# Fitting a nanobody to a DUF4248 protein

On this DUF4248 domain-containing protein from Marinilabilia, methionines and aromatic rings lie among charges of both signs. A binder must cover the greasy patches while compensating the polar groups it strips of water. Every structure and outcome here is computed, and none has been confirmed by experiment.

Target: MEVKIKGCVPKSLFARMYMREGVYARPVEAFTRMLKESREVMDKLRAAGYAPTHKTLTPKQAQIVIDHFGLPDIDSPETKKYFSCSTTVTPSKS

Starting nanobody: EVQLVESGGGVVQPGGSLRLSCVASRISYSLDVAAWYRQTPGNQRDWLATILFGGTTSYADSVKGRFTVSRDNAKNTVYLQMNSLRPEDTALYYCRDLPNGYWGQGTLVTVSS

Numbering runs sequentially along each chain, without an antibody scheme. Residues are the binder's unless marked as the target's. Each mutant is built on and compared with the reference, the best design so far.

## CDR loops at the target's charged and greasy patches

Problem: D32 forms a salt bridge with target R20, and L98 rests on target M34. Would D32Y with L98F tighten or loosen the predicted grip?

Solution: Loosen it. The model cannot place this mutant reliably. Losing the charge pair may matter, as may the added bulk.

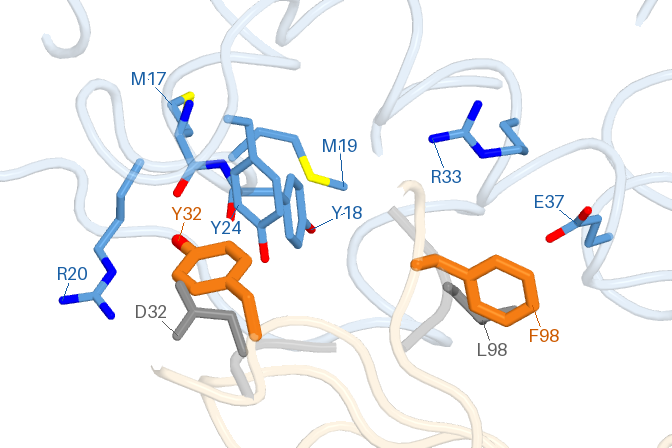
D32Y and L98F overlaid on the earlier pose near target R20 and Y24, with old side chains gray, new ones orange and target residues blue. These views use one predicted model apiece and draw its polar contacts as dashes; only those that persist from model to model count as bonds in the text.

Problem: D32 pairs with target R20, and T56 lies against target G70. Is D32E with T56S expected to enhance or reduce affinity?

Solution: It is expected to enhance it, and becomes the reference. E32 keeps the salt bridge and also reaches target V23 and Y24, while S56 hydrogen-bonds to the backbone of target L71. Elsewhere, D46 pairs with target R39 and S58 bonds to target D67's backbone. The longer acid and smaller alcohol may both fit better.

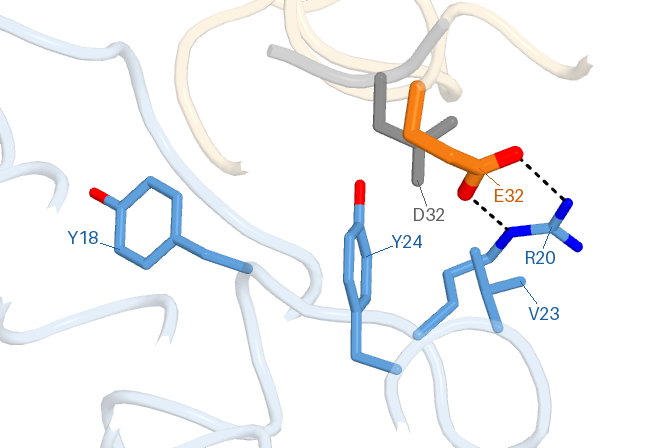
D32E beside target R20, V23 and Y24.

Problem: F53 leans on target R20. P99 touches target M19, Y24 and M34, and its backbone bonds to target R33. Is F53Q with P99I neutral for predicted binding?

Solution: No, it is strongly detrimental, and no dependable pose emerges. Proline may hold CDR3 in shape, though losing the ring at 53 could also contribute.

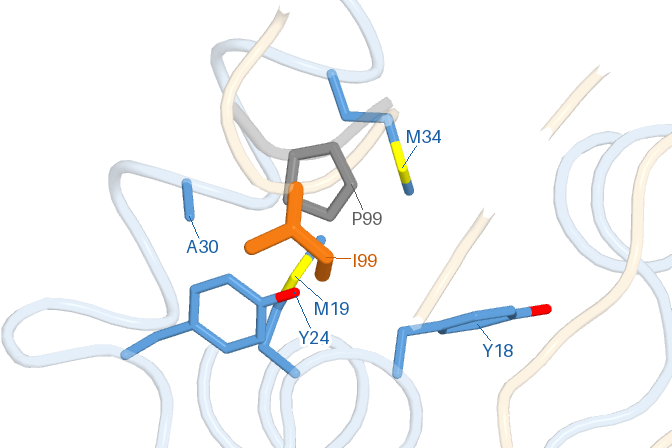
P99I overlaid on the earlier pose near target M19, Y24 and M34.

Problem: L98 contacts target M34 and F69, while P99 sits among target M19, Y24 and M34. Does the L98F, P99Y mutant retain, exceed or fall short of the reference's predicted binding?

Solution: It falls short, and its placement is uncertain. Two aromatic rings may crowd a patch that suits compact side chains.

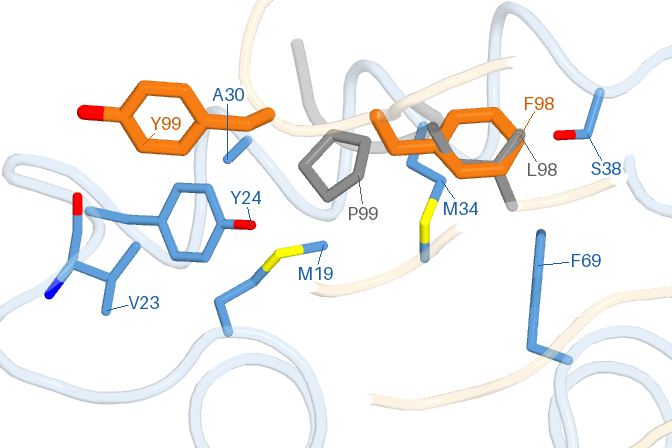
L98F and P99Y overlaid on the earlier pose near target Y24, M34 and F69.

## CDR1, CDR2 and their target neighbours

Problem: S30 grazes target R20. S58 bonds to the backbone of target D67 and H68, and touches target H68 and F69. Is the S30D, S58F mutant predicted to bind worse than the reference?

Solution: Yes, much worse, with no trustworthy pose. An acid near arginine looks reasonable, so suspicion falls on the large ring so close to the target's backbone, but neither change is tested alone.

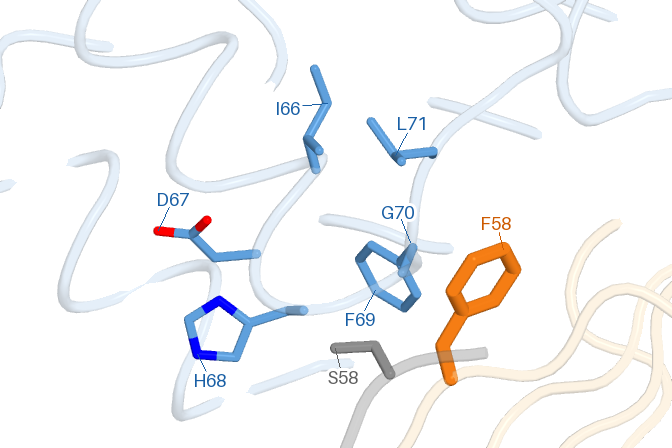
S58F near target D67, H68 and F69.

Problem: V33 only brushes target Y18, Y24 and M34, and F53 rests on target R20. Is V33I with F53H likely to strengthen binding?

Solution: Yes, that is the prediction, and both changes join the reference. I33 nestles against target Y18, M19 and M34, while H53 keeps the contact with target R20. Isoleucine's extra carbon plausibly fills a hydrophobic gap, although histidine may share the credit.

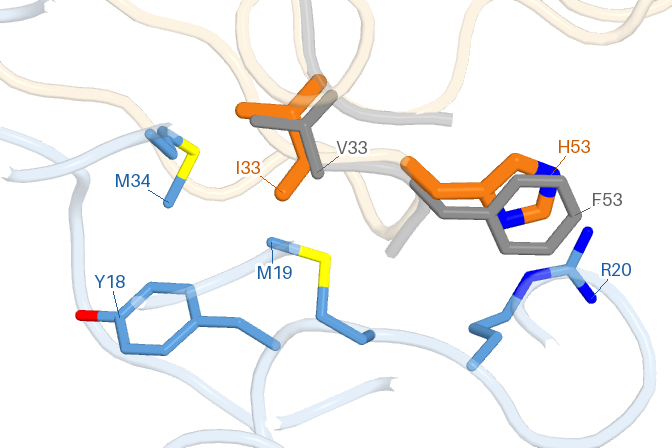
V33I and F53H among target Y18, M19, R20 and M34.

Problem: E32 pairs with target R20 and touches target V23 and Y24, while S56 bonds to target L71's backbone. Would E32F with S56M tighten or loosen the modelled grip?

Solution: Loosen it greatly, leaving no reliable pose. Neither replacement can make its predecessor's polar bond. Both mutants with an aromatic at 32 lose ground, suggesting that an acid suits this spot.

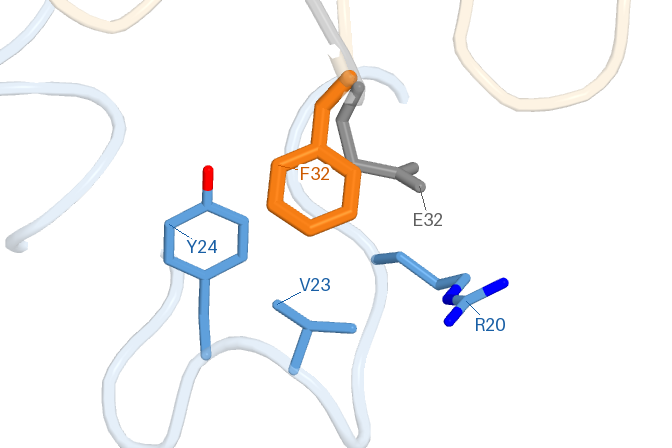
E32F beside target R20, V23 and Y24.

## CDR2 and CDR3 along the target's helices and loop

Problem: S56 bonds to target L71's backbone, and G101 hardly reaches target E37. Is S56N with G101D expected to enhance or reduce affinity?

Solution: It is expected to reduce it sharply. N56 bonds to the backbone of target F69 and L71, and D101 touches target R33. However, framework residues R45 and W47 lose their backbone bonds to target R39 and E40. The local gains may come at the cost of shifting the whole binder.

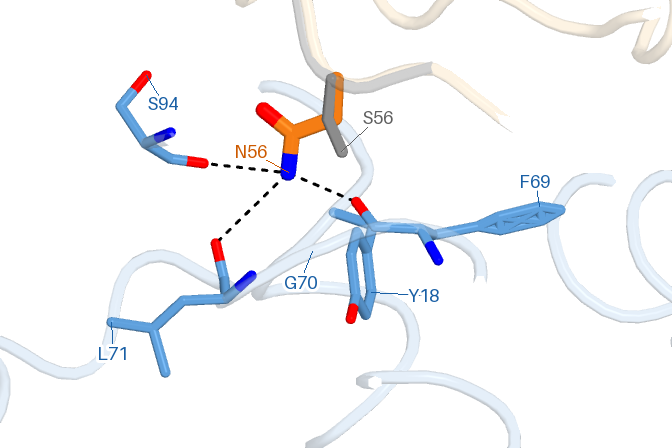
S56N near target F69, G70 and L71, with the old binder overlaid on the new pose.

Problem: L52 lies against target Y18, F69 and G70, and T57 skims target G70. Is L52V with T57D neutral for predicted binding?

Solution: No, it is highly detrimental, and the model settles on no clear pose. Valine may give up leucine's contacts without offering a polar substitute, and aspartate may sit poorly near backbone carbonyls.

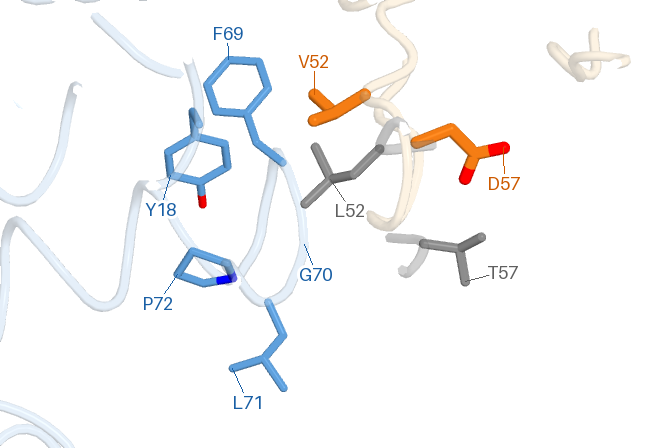
L52V and T57D near target Y18, F69 and G70.

Problem: S58 bonds to target H68's backbone, and N100 lightly touches target Y24 and R33. Does the S58K, N100V mutant retain, exceed or fall short of the reference's predicted binding?

Solution: It falls far short. K58 lies on target D67, F69 and G70 without forming a salt bridge, and V100 only grazes target R33. Q44, R45 and D46 all lose contacts with target R39, so the long lysine may be levering the framework away.

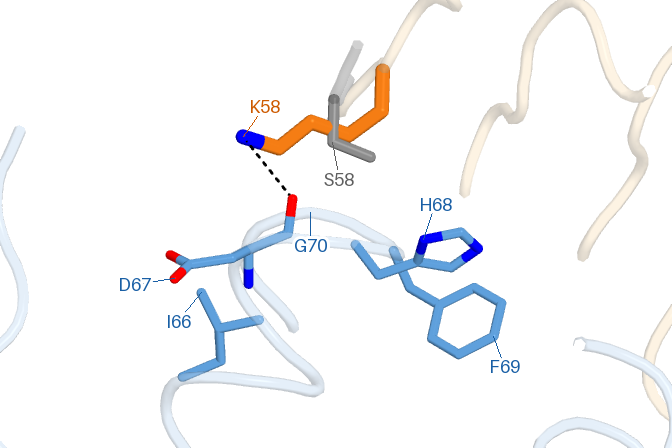
S58K against target D67, F69 and G70.

## CDR2 and its surroundings

Problem: S56 and S58 bond to the backbone of target L71 and H68, respectively. Is the S56G, S58L mutant predicted to bind worse than the reference?

Solution: Yes, far worse, and it cannot be placed with confidence. Both hydroxyls disappear, and leucine may be too large for position 58.

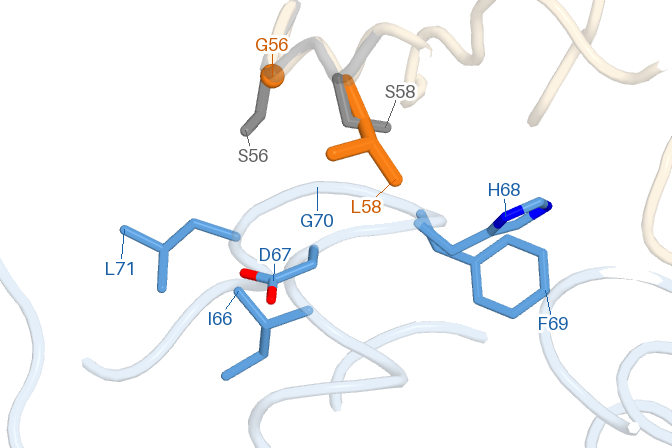
S56G and S58L overlaid on the earlier pose along target I66 to L71.

Problem: T50 bonds to target H68's backbone and touches target F69, while T57 barely meets target G70. Is T50Y with T57S likely to strengthen binding?

Solution: No, it is predicted to weaken it considerably, with no convincing pose. The change at 57 is mild, so tyrosine overfilling threonine's space is the likelier cause.

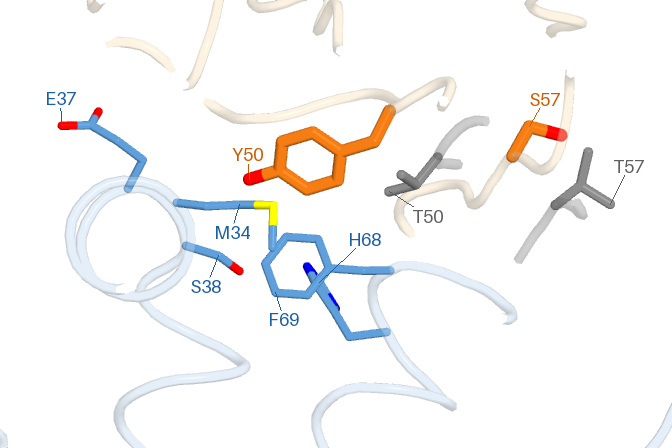
T50Y and T57S near target M34, H68 and F69.

Problem: L52 rests on target Y18, F69 and G70, and G54 has no lasting target contact. Would L52N with G54R tighten or loosen the predicted grip?

Solution: Tighten it, making this the reference. N52 bonds to the backbone of target F69 and L71. R54 lies along target P72 and D73, bonds to the former's backbone, and forms salt bridges with target D73 and D75. H53 also gains a bond to target D73, while S58 loses its bond to target H68. This acidic loop with its accessible backbone appears to welcome an amide and a positive charge.

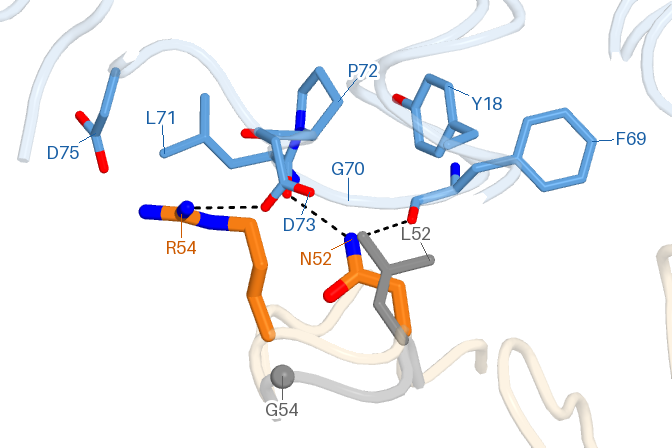
L52N and G54R beside target F69, L71, D73 and D75.

Problem: N52 bonds to the backbone of target F69 and L71, and R54 engages target P72, D73 and D75. Is N52D with R54K expected to enhance or reduce affinity?

Solution: It is expected to reduce it greatly, and the pose becomes unreliable. Aspartate lacks asparagine's hydrogen-bond donor and brings negative charge toward an acidic loop. Lysine may also span two carboxylates less well than arginine.

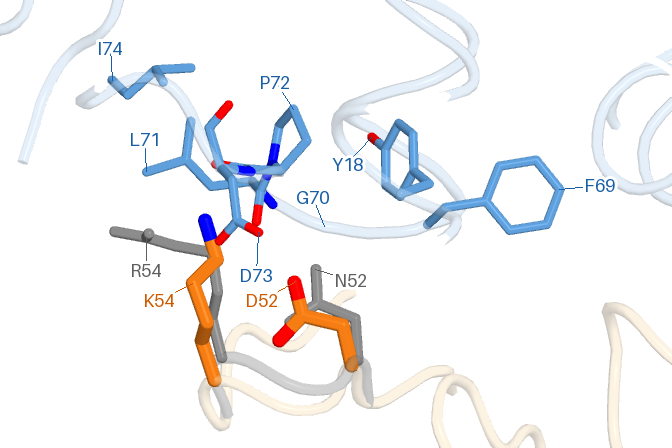
N52D and R54K overlaid on the earlier pose near target F69, L71 and D73.

Problem: T50 bonds to target H68's backbone and touches target F69. S58 now bonds to the backbone of target I66, D67 and G70. Is T50V with S58I neutral for predicted binding?

Solution: No, it is detrimental. V50 still touches target F69, and I58 meets target D67, H68 and G70, but their hydrogen bonds are gone. D46 loses its salt bridge to target R39, and W47 its backbone bond to target E40. Bulk at 58 may again displace the framework.

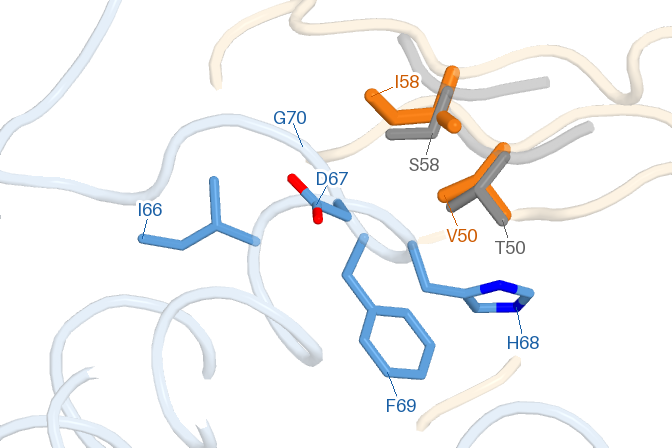
T50V and S58I near target D67, H68 and F69.

Problem: A34 makes no consistent target contact, while S58 bonds to the backbone of target I66, D67 and G70. Does the A34V, S58G mutant retain, exceed or fall short of the reference's predicted binding?

Solution: It exceeds it and becomes the reference. V34 still has no steady contact, G58 only brushes target D67, H68 and G70, and P99 loses touch with target M34. The contacts do not explain the gain. Glycine may relieve crowding, or valine may steady the nanobody itself.

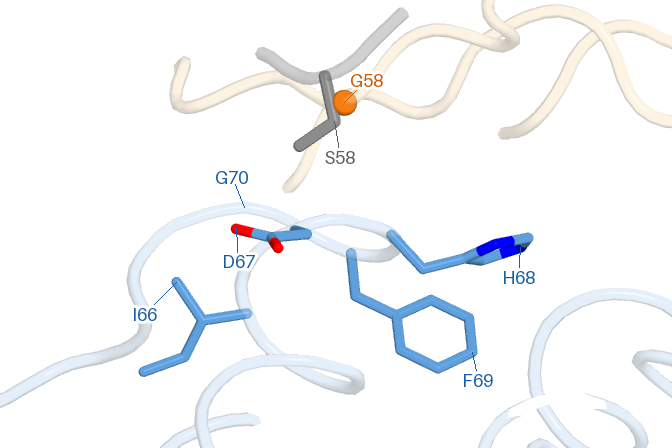
S58G beside target D67, H68 and G70.

## The whole interface

The best design carries D32E, V33I, A34V, L52N, F53H, G54R, T56S and S58G. It is predicted to bind far better than the starting nanobody, with a confidently modelled interface.

Final nanobody: EVQLVESGGGVVQPGGSLRLSCVASRISYSLEIVAWYRQTPGNQRDWLATINHRGSTGYADSVKGRFTVSRDNAKNTVYLQMNSLRPEDTALYYCRDLPNGYWGQGTLVTVSS

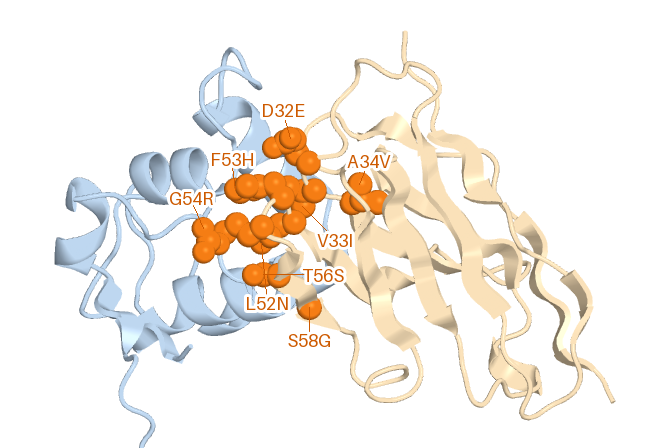
The final complex, with the target pale blue, the binder pale orange and side chains that differ from the start as orange spheres.

Because changes come in pairs, individual preferences are inferences. The predictions favor complementary charges: glutamate at 32 for target R20, arginine at 54 for target D73 and D75, D46 for target R39, and R96 for target E37. They favor compact hydrophobic residues, I33, L98 and P99, over the patch formed by target Y18, M19, Y24, M34 and F69.

Along the target's backbone from H68 to L71, they favor small, neutral hydrogen-bonding side chains at T50, N52 and S56, with H53 between target R20 and D73. Position 58 fares best as glycine or serine. They disfavor aromatics at 32, 50 and 98, replacing P99, an acid at 52, bulk at 58, and local gains that pull framework residues 44 to 47 off target R39 and E40.